# Editing a nanobody against an integrase DNA-binding domain protein

The target was an integrase DNA-binding domain-containing protein from Gammaproteobacteria, and the sequence used may represent just one of its domains.

Target sequence: MAILITQDRQVANLTPPEGKSRITVSVKSKVGSGLSVESRSGSQTKSWIYRPYLNGKQIKITLGSYPAMTLSQAREAHADALALVKQGIDPRYARKMATEKQQNEQMPIFSQL

Starting nanobody (VHH): QVQLQESGGGLVQAGGSLRLSCAASERLDNINDMGWYRQAPGKEREFVATISTGGNTLYADSVKGRFTISRDNAKNTVYLQMNSLKPEDTAVYYCAAIRFTGYRLYAYWGQGTQVTVSS

Predicted starting complex, target first:
Amino acid sequence: MAILITQDRQVANLTPPEGKSRITVSVKSKVGSGLSVESRSGSQTKSWIYRPYLNGKQIKITLGSYPAMTLSQAREAHADALALVKQGIDPRYARKMATEKQQNEQMPIFSQL
Amino acid sequence: QVQLQESGGGLVQAGGSLRLSCAASERLDNINDMGWYRQAPGKEREFVATISTGGNTLYADSVKGRFTISRDNAKNTVYLQMNSLKPEDTAVYYCAAIRFTGYRLYAYWGQGTQVTVSS
């Protein structure tokens, strides 16, 4: 059965099937495709992932982590990143200052490459 | 809103140099990344260089060793020093700024400046 994330409780309950170390599931978003959430065996946090194409190559953008970043926030972060990619900007290189502000304000951040 | 104004474009012979400037309407400390992109006729806009608030730089492979991005916080200006210019560097060069507000991010563009490299 193909599962599409539409509600927060689906994210909270997402775990890999028995015998798998991880599962990645698409997340419904109004602005476009490519948003997903990844759950790994043994981890309490889950990753919000966006996989767009930029300059003909697929890239992976980690938007943040559940539960610190909610489903609603992940959809907004996805929309922001999608808008940048459409303009030819790689969102992974917008960096560090936001991390320090988020840490002080306890807000989600783009956390890695 | 961040407003950006490019200057310094023009016509130059191959092997020559130009320095582009991008003046921002806000302090550079309030802008997470600034960078340069270029678009040649009939091609898509492509990344050239970026510089973060912390001074970390990244370059496209095609310009590494020839172009240098830098910033002057006192003048709210980012520069692109372009050396050893080639005809394939001919393009409109756009300045871009990326700003985080919380978990949201926004991009701002200048109007562009033409660089033409003749052989």
């Amino acid at each position: 059965m193909a599962i599409l994330i539409t509600q927060d409780r689906q994210v909270a309950n997402l775990t890999p099937p028995e015998g798998k170390s991880r599962i990645t599931v698409s997340v419904k978003s109004k602005v476009g495709s490519g948003l997903s959430v990844e759950s790994r065996s043994g981890s309490q946090t889950k990753s919000w992932i966006y996989r767009p194409y930029l300059n003909g190559k697929q890239i992976k953008i980690t938007l943040g982590s559940y539960p610190a970043m909610t489903l609603s926030q992940a959809r907004e972060a996805h929309a922001d990143a999608l808008a940048l990619v459409k303009q030819g900007i790689d969102p992974r290189y917008a960096r560090k200052m936001a991390t320090e502000k988020q840490q002080n304000e306890q807000m989600p951040i783009f956390s890695q490459l | 809103q961040v407003q950006l104004q490019e200057s310094g474009g023009g016509l130059v012979q191959a092997g020559g140099s130009l320095r582009l400037s991008c003046a921002a309407s806000e302090r550079l400390d309030n802008i997470n990344d600034m960078g340069w992109y270029r678009q040649a006729p009939g091609k898509e806009r492509e990344f050239v260089a970026t510089i973060s608030t912390g001074g970390n730089t990244l370059y496209a492979d095609s310009v590494k060793g020839r172009f240098t991005i830098s910033r002057d916080n006192a003048k709210n200006t980012v520069y692109l020093q372009m050396n050893s210019l080639k005809p394939e560097d001919t393009a409109v060069y756009y300045c871009a700024a990326i700003r985080f507000t919380g978990y949201r991010l926004y991009a701002y563009w200048g109007q562009g400046t033409q660089v033409t490299v003749s052989s």

Residues are numbered sequentially along each chain, not by an antibody scheme. The structures and effects on binding described here are a prediction model's presumably sensible estimates, and none was measured.

The starting design sat against a mostly helical surface, chiefly through its CDR3 loop. On the polar side of the site, binder Y103 lay against target Q73 and E76, R104 formed a salt bridge with target D80, and the backbone of binder L105 hydrogen-bonded to that same aspartate. On the more hydrophobic side, binder I98, F100 and A107 together covered target L84, I89, A94 and A98. Framework residues Y37 and W109 both met target I89, with W109 also hydrogen-bonding to target Q87, while L58 in CDR2 rested on target Y93.

Each variant was built on and compared with the best design so far, called the reference.

1. D33V, in CDR1, ranked better than the starting design. The aspartate had only grazed target Y93 and A94, whereas valine settled against A94, and the binding pose shifted. A small nonpolar side chain probably suits this surface better than a carboxylate, which is costly to shield from water. The edit was carried forward.

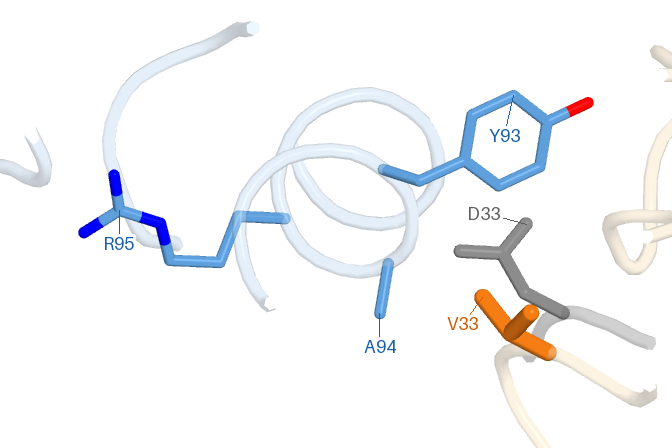
D33V beside target Y93, A94 and R95, with the old side chain in gray, the new one in orange and target residues in blue. Only one of the repeated predictions is pictured each time, with dashes for its possible hydrogen bonds; the description keeps to bonds found in a majority of the models.

2. G102I, in CDR3, was strongly disfavored by the calculation. The glycine had made no consistent contact with the target, yet with isoleucine the nanobody could not be placed reliably. The loop may need a backbone shape that glycine allows, or may lack room for a branched side chain. Glycine stayed.

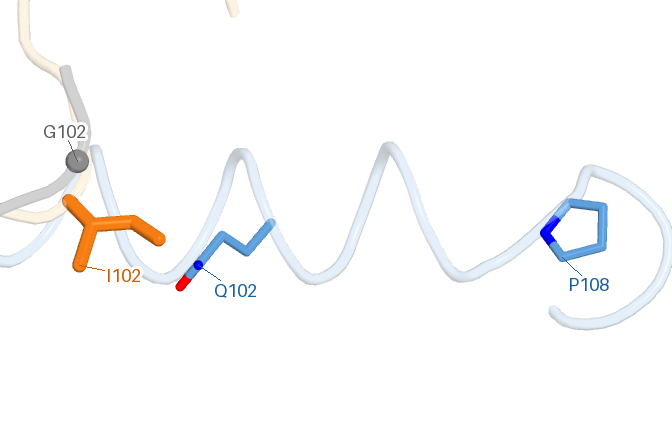
G102I, shown with target Q102 and P108.

3. With R104L, also in CDR3, predicted binding was greatly reduced. Arginine had lain along target E76 and D80 and paired its charge with D80, while the leucine variant had no dependable pose. Leucine cannot form a salt bridge, which likely left this acidic patch without a suitable partner.

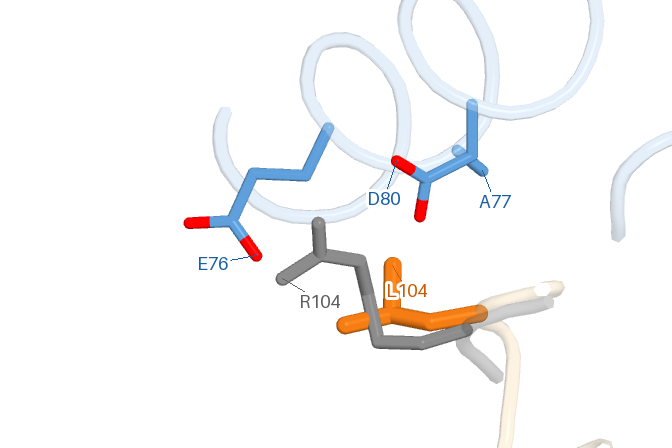
R104L with target E76, A77 and D80.

4. V33M, in CDR1, underperformed in silico. Valine had touched target A94, and the longer methionine reached target Y93 and M97 as well. The wider contact brought no benefit, perhaps because a long, flexible side chain is harder to accommodate here than a compact one. Valine was retained.

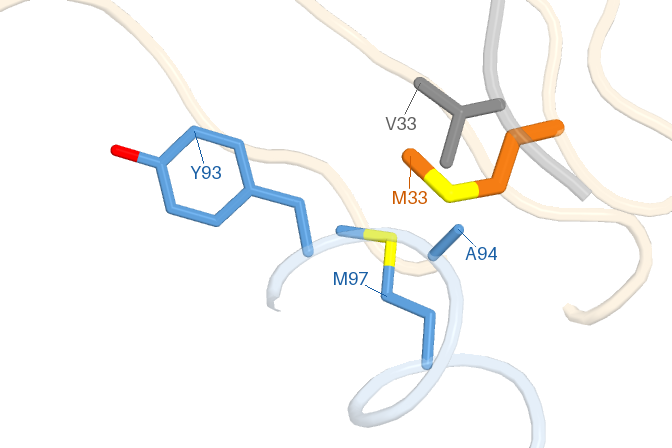
V33M alongside target Y93, A94 and M97.

5. F100L, in CDR3, outperformed the reference in silico. Phenylalanine had rested on target A94 and R95, whereas leucine met target A98 in a shifted pose. Binder N32 and V33 also gained contact with A98, suggesting that the smaller side chain let CDR1 and CDR3 gather around this alanine. This variant became the reference.

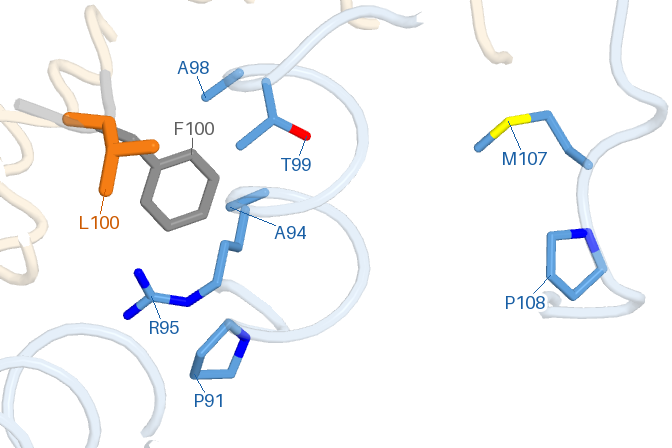
F100L amid target residues including A94, R95 and A98.

6. The calculation favored Y106K, in CDR3. Tyrosine had found no lasting partner, while lysine lay against target D80. A positive side chain plausibly suits this acidic patch, although no salt bridge from the lysine appeared. Elsewhere, binder N56 gained a hydrogen bond to target Q103. The edit joined D33V and F100L in the reference.

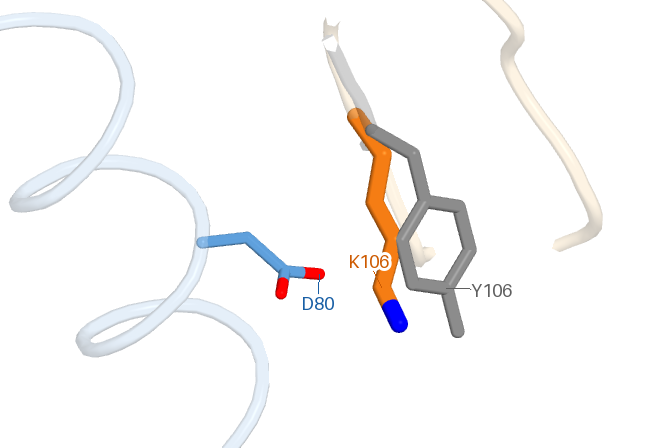
Y106K next to target D80.

7. N56S, in CDR2, left predicted binding essentially unchanged. Asparagine had hydrogen-bonded to target E100 and Q103. Serine kept only the bond to E100, and binder T50 picked up a contact with target M97. Either the Q103 bond mattered little or the new contact made up for it. The reference kept its asparagine.

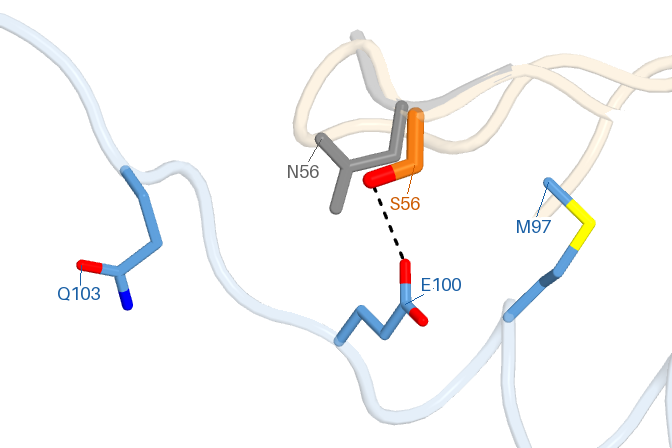
N56S with target M97, E100 and Q103.

8. T57V, also in CDR2, ranked about level with the reference and was not adopted. Threonine had only brushed target M97, and valine had no regular contact, as might be expected at the edge of an interface. Binder S52 lost touch with target M97 and binder N56 lost its bond to target Q103, at no evident cost.

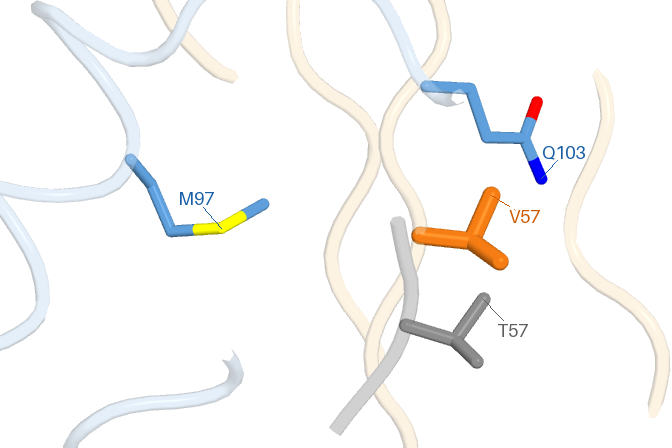
T57V, shown with target M97 and Q103.

9. L105R, in CDR3, ranked far worse. Leucine had nestled among target L84, P91, A94 and R95. Arginine kept the L84 contact and the backbone hydrogen bond to target D80, but gave up the other packing and brought a positive charge near R95. The pose shifted, and binder N32 came away from target A98. Poorer hydrophobic fit and charge repulsion probably both contributed.

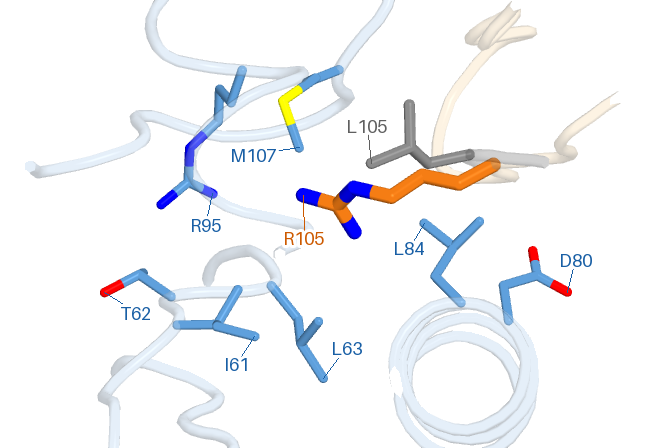
L105R among target residues including D80, L84 and R95.

10. V33Y, in CDR1, underperformed by a wide margin in silico. In the current reference, valine touched target M97 and A98, but tyrosine reached only M97. Binder I98 also lost its contacts with target I89 and A94. As with methionine, the side chain seems to have been too large, and here it may have pushed a neighboring part of the interface apart.

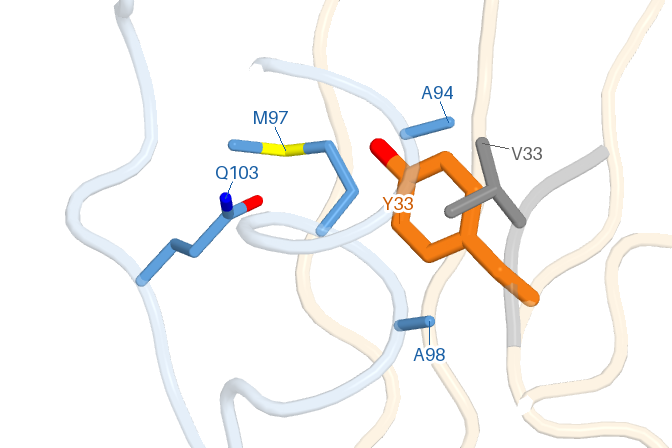
V33Y with target A94, M97, A98 and Q103.

11. Predicted binding was reduced by Y103R, in CDR3. Tyrosine had spread across target M69, Q73 and E76 and hydrogen-bonded to E76. Arginine instead made a salt bridge with E76 and a backbone hydrogen bond to target R95, while binder L105 lost its bond to target D80. The new charge pair apparently could not repay the loss of the ring's packing and the disturbance nearby.

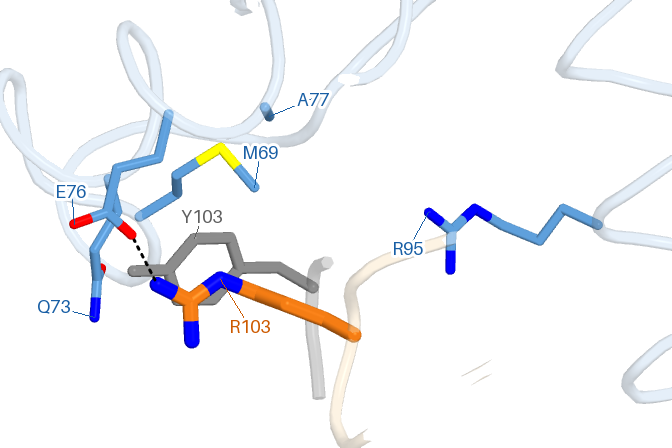
Y103R beside target M69, Q73, E76, A77 and R95.

12. Y103P, at the same position, ranked worse than the reference. Proline gave up the tyrosine's contacts, leaving a backbone hydrogen bond to target R95, and binder R104 lost its salt bridge with target E76. New hydrogen bonds elsewhere did not make up the difference. Both replacements suggest that tyrosine supplies useful surface and helps position its CDR3 neighbors.

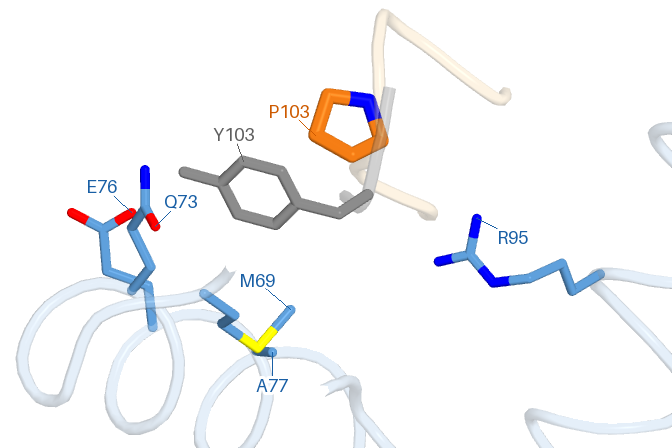
Y103P beside target M69, Q73, E76, A77 and R95.

13. The calculation heavily disfavored I98P, near the base of CDR3. Isoleucine had bridged target I89 and A94, whereas proline touched target A94 and M97. Binder V33 lost contact with target A98, and binder N56 lost its bonds to target E100 and Q103. Besides failing to reach I89, proline may have distorted the loop, since it restricts the backbone and lacks an amide hydrogen.

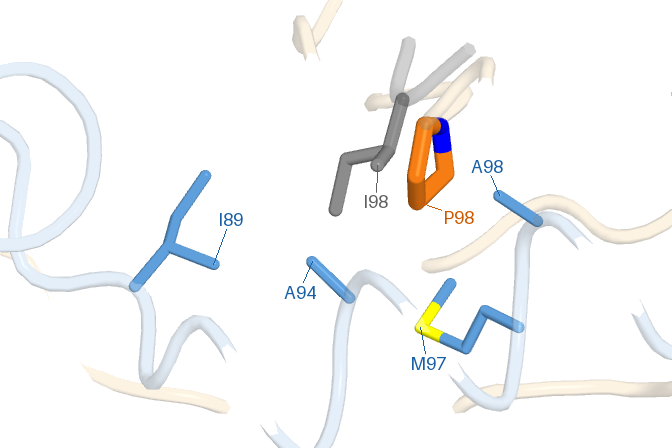
I98P with target I89, A94, M97 and A98.

14. L105K, in CDR3, sharply reduced predicted binding. Lysine kept the backbone bond to target D80 and the contact with target L84, and added a hydrogen bond to the backbone of target P91. However, it lost leucine's snug fit against target P91, A94 and R95. Taken with the arginine variant, this points to a pocket that prefers an uncharged, hydrophobic occupant.

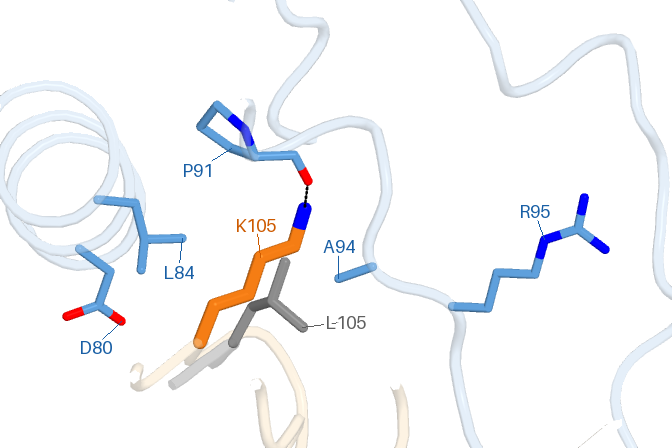
L105K among target D80, L84, P91, A94 and R95.

15. A107I, toward the end of CDR3, ranked much worse. Alanine had sat lightly against target L84, Q87 and I89. Isoleucine pressed on L84, but the pose moved and binder Y37 and S52 parted from target I89 and M97, respectively. A new salt bridge from binder K106 to target D80 did not compensate. The alanine's light contact may have reflected a tight space with no room for more bulk.

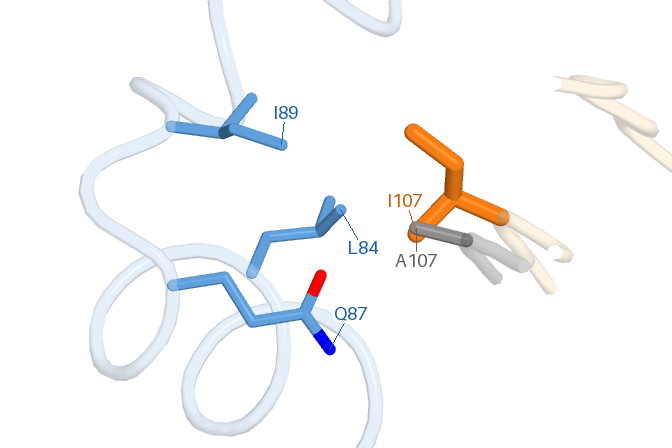
A107I next to target L84, Q87 and I89.

16. N32D, in CDR1, made little difference to predicted binding and was not kept. Aspartate still rested on target A98 but lost asparagine's hydrogen bond to that residue's backbone, consistent with a carboxylate having no hydrogen to donate. The bond between binder N56 and target Q103 also disappeared. Neither seems to have been essential.

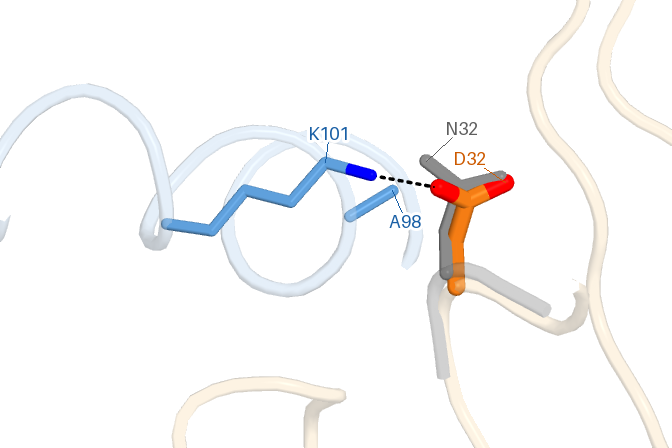
N32D with target A98 and K101.

17. S52L, in CDR2, was disfavored by the calculation. Serine and leucine both touched target M97, and binder N56 lost its bond to target Q103. That bond had also vanished in variants that ranked level with the reference, so the contacts do not explain this result. Serine stayed.

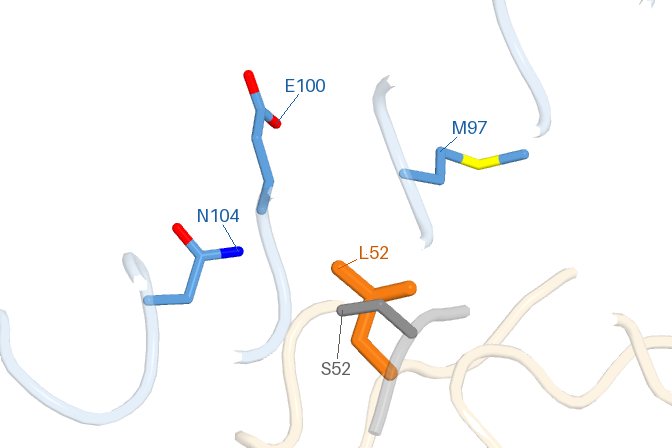
S52L alongside target M97, E100 and N104.

The best design overall was variant 6, which combined D33V, F100L and Y106K. It ranked far better than the starting design, and its interface was predicted with confidence.

Final nanobody: QVQLQESGGGLVQAGGSLRLSCAASERLDNINVMGWYRQAPGKEREFVATISTGGNTLYADSVKGRFTISRDNAKNTVYLQMNSLKPEDTAVYYCAAIRLTGYRLKAYWGQGTQVTVSS

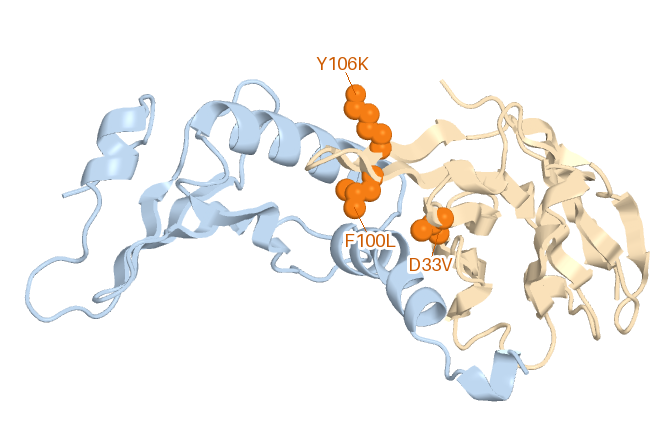
The final complex, with the target in pale blue, the binder in pale orange and side chains that differ from the start as orange spheres.

Against this target, the predictions favor a CDR3 that serves an acidic patch and a hydrophobic one together. On the acidic side, they favor an arginine at binder position 104 to pair with target E76 and D80, a tyrosine at 103 to cover target M69, Q73 and E76, and a lysine at 106 beside target D80. On the hydrophobic side, they favor binder L105 in the pocket formed by target L84, P91, A94 and R95, and binder I98 spanning target I89 and A94. Framework Y37 and W109 complete the cover over I89, although neither was varied.

Modest size is preferred around those anchors: valine at binder position 33, leucine over phenylalanine at 100, glycine at 102, alanine at 107 and serine at 52. Binder positions 32, 56 and 57 each tolerated a conservative edit. The predictions argue against a positive charge at 105, proline at 98, losing the ring at 103 or the charge at 104, and adding bulk at 33, 52, 102 or 107. An extra hydrogen bond or salt bridge was a poor trade in these models when it came at the expense of established packing.